Student: The target is an EF-hand domain-containing protein from Methanosarcinales, possibly a single domain of it: MYSTVDEIREIFEENDIGNDAVITDAEIIKIITDVDAEIDAALYRRYTTPFADKPQLIQKISKFKSTAQAMRDIQRGSNGALIKPEVMEYYEKKGEVLLEYLRTGRLEITGSKRLRMSSTTR

The starting design is a 64-residue minibinder: NRLYEELAALLGSGDPSETYPELEERLPELNRQLDAAPDEDMDPIMEEVSVVGDAKEEVEAELQ

The two are predicted to dock like this:
Amino acid sequence: MYSTVDEIREIFEENDIGNDAVITDAEIIKIITDVDAEIDAALYRRYTTPFADKPQLIQKISKFKSTAQAMRDIQRGSNGALIKPEVMEYYEKKGEVLLEYLRTGRLEITGSKRLRMSSTTR
Amino acid sequence: NRLYEELAALLGSGDPSETYPELEERLPELNRQLDAAPDEDMDPIMEEVSVVGDAKEEVEAELQ
């Protein structure tokens, strides 16, 4: 996993979101697993995935997108009033923007780049 | 033209053929800054990535 439950819960604390009574660690682990698969699917053409060295931007993207998804799941439950929509959207957008930069090559992670990209550029 | 002038002001050079290498070097530097930044400090860096990236694409279009 590129991020951890503890990282997601730290963001929850910063945003006054409750403990296990709202979402379980097992639910967060599944979210991170699914988000990490989405990251790999977005980046496999430019990079060797999964990222064994867990580059810092990959960890941050996983953390931000998993936080947004966890907030979305809480909002769908009976505790939806606990989540400010602008906070959820902020983390989703933050993760999406970074992932798109890597997918399009605007930013690059040099340690995991596929070698076949040495030909012409336009 | 305006984008060229904004880049010159930011990078200290007025010639697009001279500013393109600086744009190329700026993006990896911003990447390193994002790696090191606390989460709350990333937003202005991400905005600069957007501006520099858009400028780079515009210069690439002019150079072919």

All structures and binding outcomes here are computational predictions, with no experimental measurements behind them.

Does making the binder swaps M46->F and G53->H weaken the interaction with the target?

Tutor: Yes, the predicted interaction is far weaker, so the starting design stays the running best. On binder helix 3, F46 keeps methionine's packing against target K94, V97 and L98 and adds Y101, while H53 rests on target R106, which glycine only grazed. However, binder M42 loses target K94 and binder V49 loses R106. The rings may displace their neighbours, though neither swap can be blamed alone.

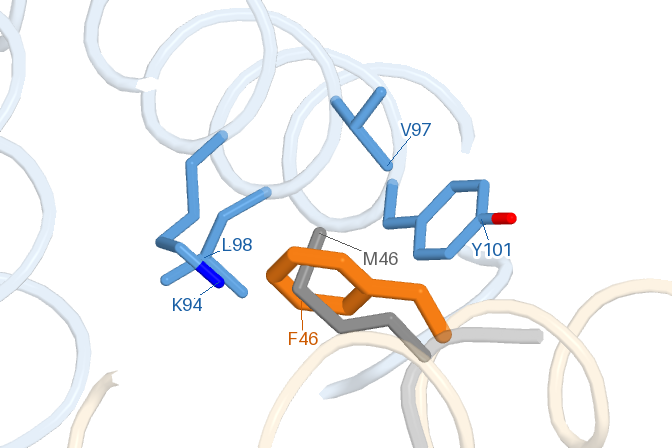
M46->F, with the old side chain gray, the new one orange, and target K94, V97, L98 and Y101 blue. These views use one predicted model apiece and draw its polar contacts as dashes; the discussion ignores those that don't recur across predictions.

Student: What is the expected binding outcome of L27->N with L34->Q?

Tutor: Probably greatly diminished binding. On binder helix 2, L27 lightly brushes target R106 and L107, and the backbone of L34 hydrogen-bonds to target K60. The mutant cannot be placed reliably on the target, so it is only an inference that polar amides remove useful hydrophobic support.

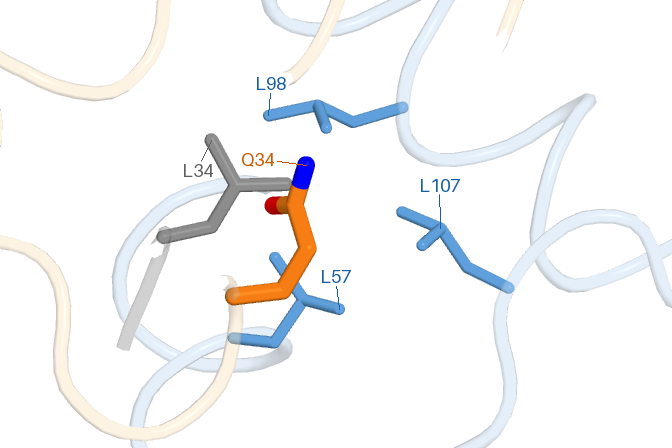
L34->Q beside target L57, L98 and L107.

Student: Rate N31->H plus D43->A as positive, negative, or null for affinity.

Tutor: Null, most likely, by prediction, so neither is kept. On helix 2, H31 retains asparagine's contacts with target L107 and the E108 backbone, and also reaches target L57 and I109. On helix 3, A43 gives up aspartate's hydrogen bond to target Y90 and salt bridge to target K94. A gain at one site may cancel a loss at the other.

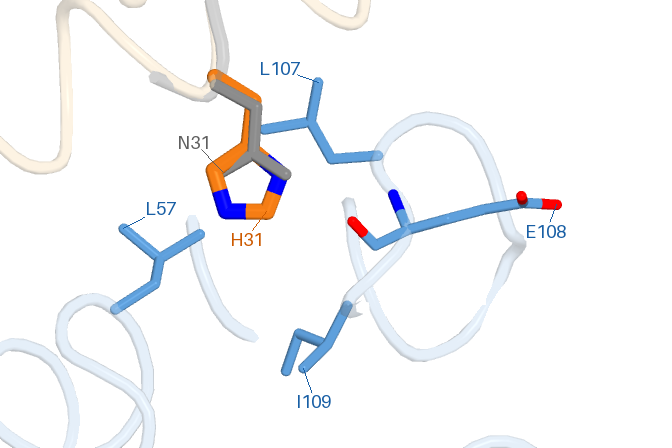
N31->H among target L57, L107, E108 and I109.

Student: Would the D43->Y mutant bind the target better or worse than the running best?

Tutor: Worse, according to the prediction. Tyrosine lies against target Y90 and K94 and hydrogen-bonds to the Y90 backbone, but it cannot replace aspartate's salt bridge with K94. That suggests the negative charge is worth more here than extra packing.

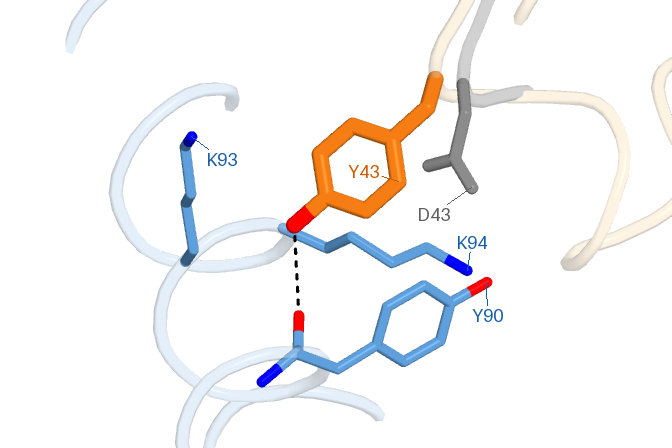
D43->Y near target Y90, K93 and K94.

Student: M42->A with V49->I would impair recognition of the target. True?

Tutor: True, recognition is predicted to suffer. Both sit on helix 3. M42 nestles among target K60, F64 and K94, whereas alanine scarcely reaches K94. I49 keeps valine's contacts with target Y101 and L107 but loses R106. Emptying the space methionine fills is a plausible cause, although this mutant doesn't separate the swaps.

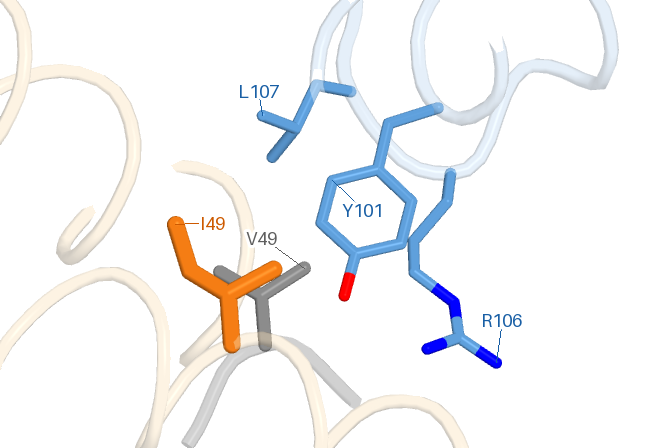
V49->I alongside target Y101, R106 and L107.

Student: Evaluate A37->E: better binder, worse binder, or equivalent?

Tutor: A worse binder, as modelled. This loop residue hydrogen-bonds to target K60 through its backbone, and glutamate does the same. An acid near a lysine might seem attractive, but no salt bridge appears. The contacts don't explain the decline.

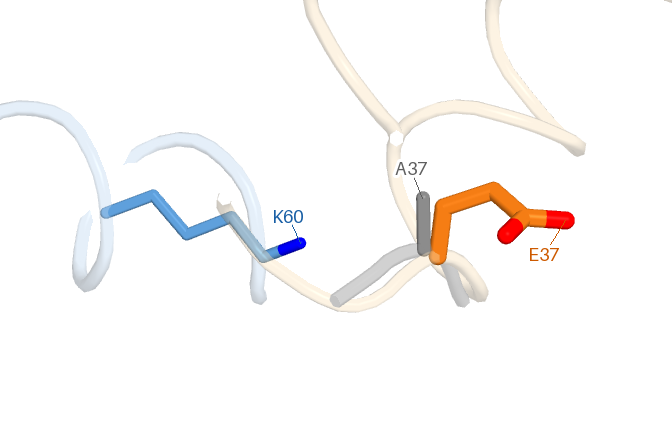
A37->E next to target K60.

Student: Does L34->K weaken the interaction?

Tutor: Yes, it weakens the computed interaction. Lysine reaches target L57 and L107 and hydrogen-bonds to the target's E108 backbone, in place of leucine's backbone bond to target K60. Other contacts shift too: binder M42 gains target L98 but leaves F64 and K94, and binder D35 leaves target Q56. The rearrangement may cost more than it gains, as may placing a charge among leucines.

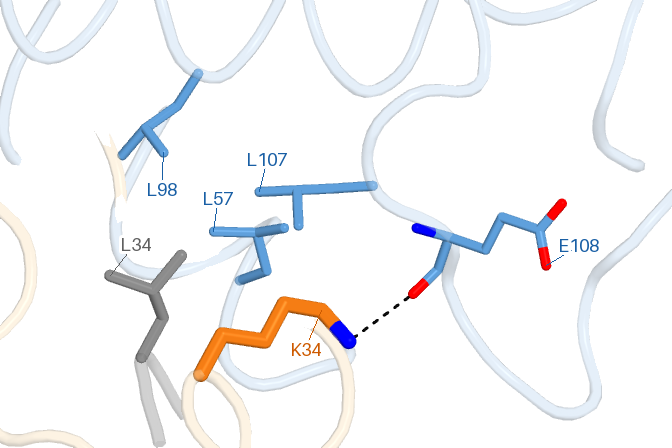
L34->K with target L57, L98, L107 and E108.

Student: What binding outcome is expected from D35->L with E57->M?

Tutor: Diminished binding is expected. On helix 2, L35 adds target L57 to aspartate's contact with target Q56, but the backbones of binder L34 and A37 let go of target K60. On helix 3, binder M57 still touches target R106 but lacks glutamate's salt bridge. The lost polar contacts may outweigh the new hydrophobic ones.

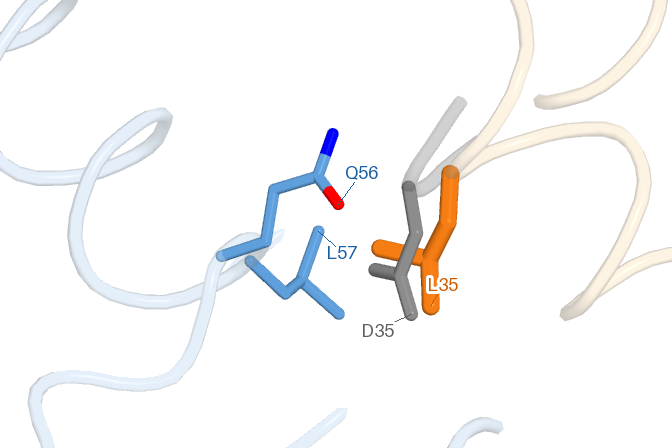
D35->L beside target Q56 and L57.

Student: Is D39->E plus G53->D positive, negative, or null for affinity?

Tutor: Strongly negative, the prediction says. On helix 3, E39 preserves aspartate's contacts with target K63, F64 and K94, and D53 forms a salt bridge to target R106 that glycine cannot. Yet binder D54 loses its own bridge to R106, binder V49 loses its packing there, and binder D35 leaves target Q56. The new acid may compete with existing partners, though the longer side chain at 39 could also contribute.

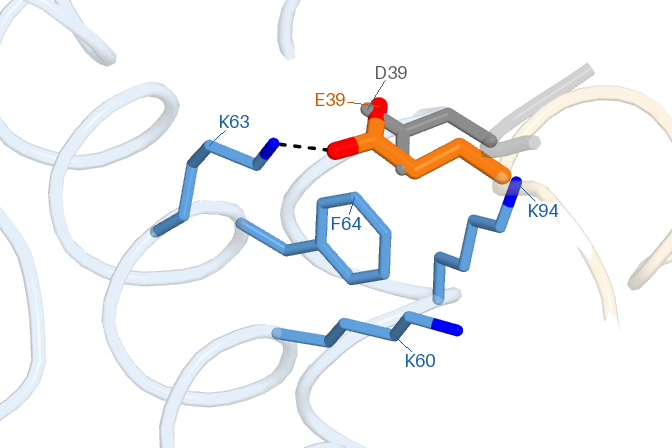
D39->E among target K60, K63, F64 and K94.

Student: Would the L34->W mutant bind better or worse than the running best?

Tutor: Far worse, by prediction. Leucine's backbone bonds to target K60, but with tryptophan no dependable bound arrangement emerges, so there are no new contacts to read. Perhaps the large ring cannot fit where leucine does.

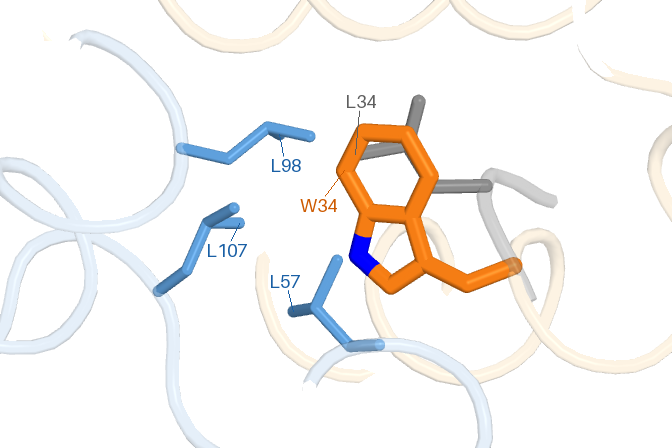
L34->W near target L57, L98 and L107.

Student: D35->Y with D39->Y would impair recognition. True?

Tutor: True, modelled recognition is severely impaired. Binder D35 ordinarily rests against target Q56, while binder D39 pairs with target K63 and touches F64. Tyrosines remove the charges and add bulk. Either change could matter, but the mutant's placement is too uncertain to tell.

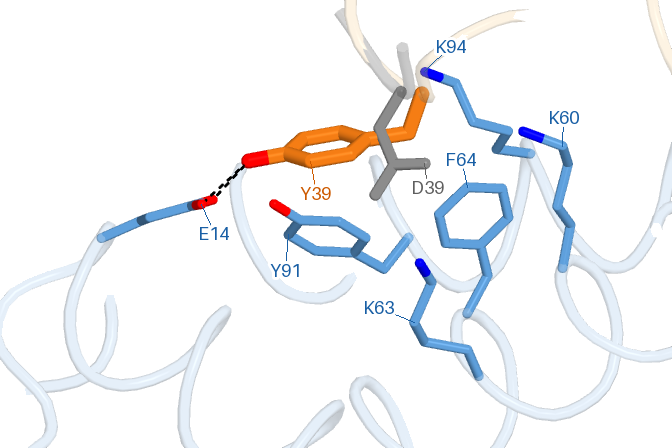
D39->Y with surrounding target residues, including K60, K63, F64 and K94.

Student: Evaluate N31->L: better binder, worse binder, or equivalent?

Tutor: A better binder in the prediction, and it becomes the running best. Leucine gives up asparagine's hydrogen bond to the target's E108 backbone, but keeps target L107 and adds L57. Along helix 2, binder L27 now settles against L107, and binder D35 gains hydrogen bonds with the target's L57 backbone and K60. A nonpolar side chain seems to suit this leucine patch, which histidine also reached in the earlier paired swap.

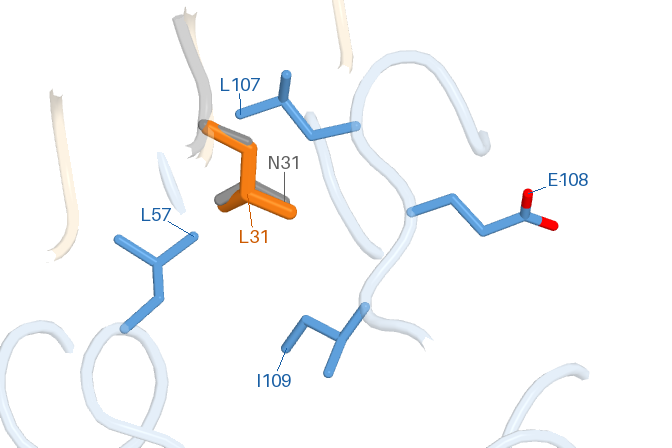
N31->L among target L57, L107, E108 and I109.

Student: Does adding E40->A and S50->D weaken the interaction?

Tutor: No, the predicted interaction tightens, and both helix 3 swaps join L31 in the running best. S50 only skims target Y101 and R106, whereas D50 lies against Y101, hydrogen-bonds to it and forms a salt bridge with R106. Binder D54 and E57 keep their bridges, and binder M42 gains target L98. E40 has no lasting contact, and A40 merely grazes target K94. The contacts point toward D50, but its effect isn't isolated.

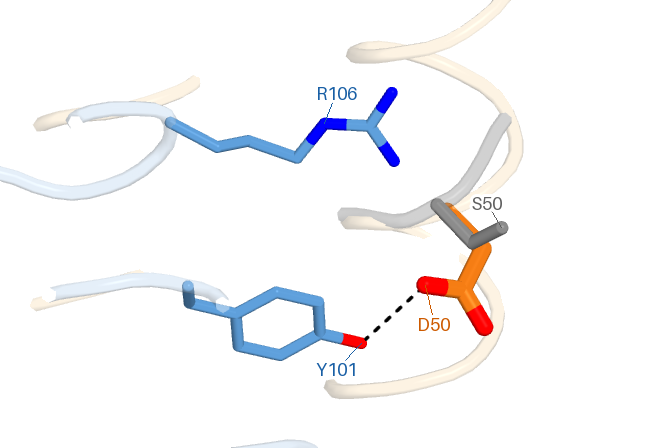
S50->D beside target Y101 and R106.

Student: What is the expected binding outcome of A37->L with M42->Y?

Tutor: A large drop in computed binding. In the running best, the loop backbone at A37 bonds to target K60, and M42 fits among target K60, F64, K94 and L98. The mutant has no trustworthy position on the target. A rigid ring may fit poorly where flexible methionine sits, or the larger loop residue may interfere.

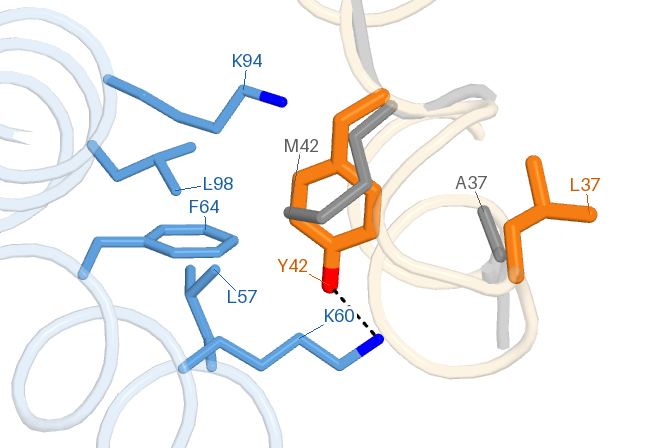
M42->Y and A37->L with target L57, K60, F64, K94 and L98.

Student: Rate E57->D as positive, negative, or null for affinity.

Tutor: Null, most likely, as modelled, so the binder keeps E57. The shorter acid still forms a salt bridge with target R106. Binder G53 gains a backbone hydrogen bond to that arginine while binder D50 loses its bridge, which may amount to an even trade.

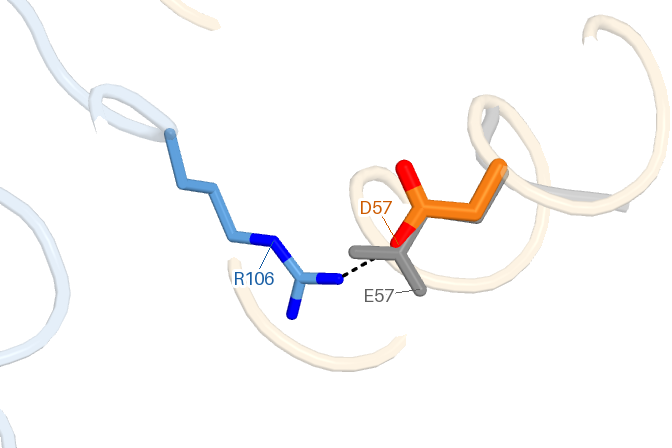
E57->D next to target R106.

Student: Would the L34->Y mutant bind better or worse than the running best?

Tutor: It is expected to bind far worse. Where leucine allows a backbone bond to target K60, tyrosine leaves the binding geometry unresolved. Together with the glutamine, lysine and tryptophan mutants, this suggests that leucine's size and nonpolar character matter more than its backbone contact reveals.

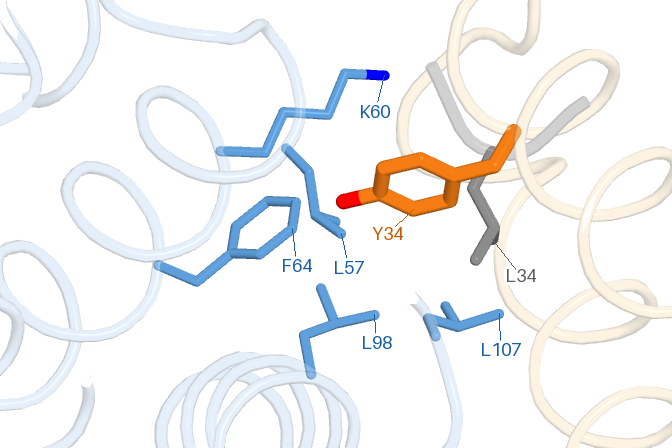
L34->Y among target L57, K60, F64, L98 and L107.

Student: R26->L with E60->R would impair recognition. True?

Tutor: Not true; predicted recognition stays about steady, and the running best is unchanged. Binder positions 26, on helix 2, and 60, on helix 3, make no persistent contact with the target before or after, which probably explains why their charges can change with little effect.

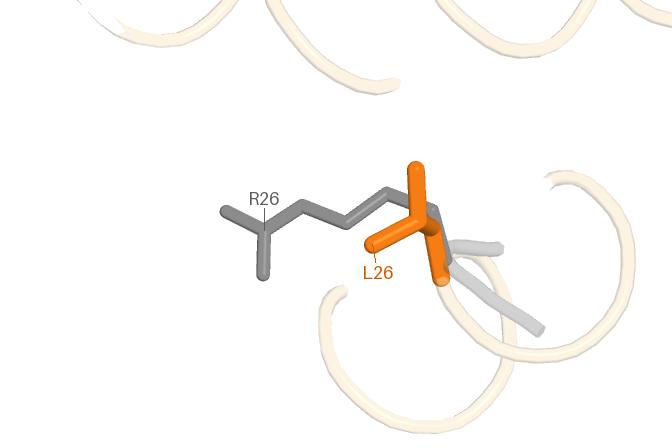
R26->L, with no target residue close enough to be drawn.

Student: Which design is best overall?

Tutor: The one carrying N31->L, E40->A and S50->D. It is predicted to bind better than the start, and its interface is modelled with confidence. Its sequence is: NRLYEELAALLGSGDPSETYPELEERLPELLRQLDAAPDADMDPIMEEVDVVGDAKEEVEAELQ

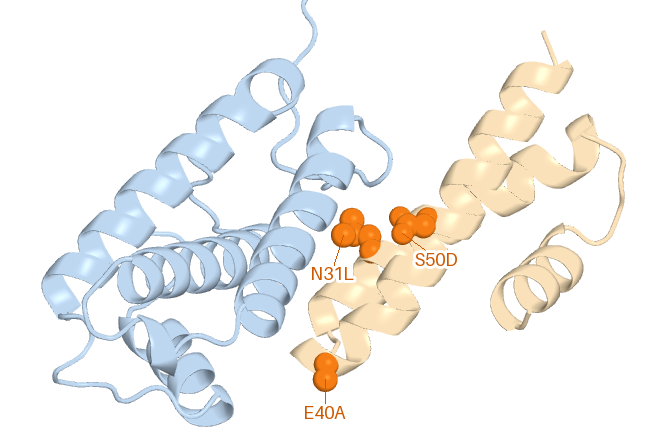
The whole final complex, with the target pale blue, the binder pale orange, and side chains that differ from the start as orange spheres.

Student: What does this target want from a binder?

Tutor: The predictions favor moderately sized nonpolar side chains on the target's hydrophobic patches, with acids facing its lysines and arginine. On binder helix 2, that means leucine at 31 against target L57 and L107, supported by binder L27, and leucine retained at 34. The backbones of binder L34, D35 and A37 hold target K60.

On helix 3, they favor methionine at 42 against target F64 and its neighbours, methionine at 46 against target K94, V97 and L98, and valine at 49 against target Y101, R106 and L107. Around this packing, binder D39 pairs with target K63, binder D43 with target K94, and binder D50, D54 and E57 with target R106. Either acid appears to serve at binder position 57.

The predictions disfavor aromatic rings or lysine at binder position 34, glutamate at 37 and tyrosine at 43. With less certainty, because the swaps came in pairs, they also argue against shrinking M42, putting rings at 35, 39, 42 or 46, and enlarging G53. A new contact looks most useful when the surrounding packing and salt bridges survive it.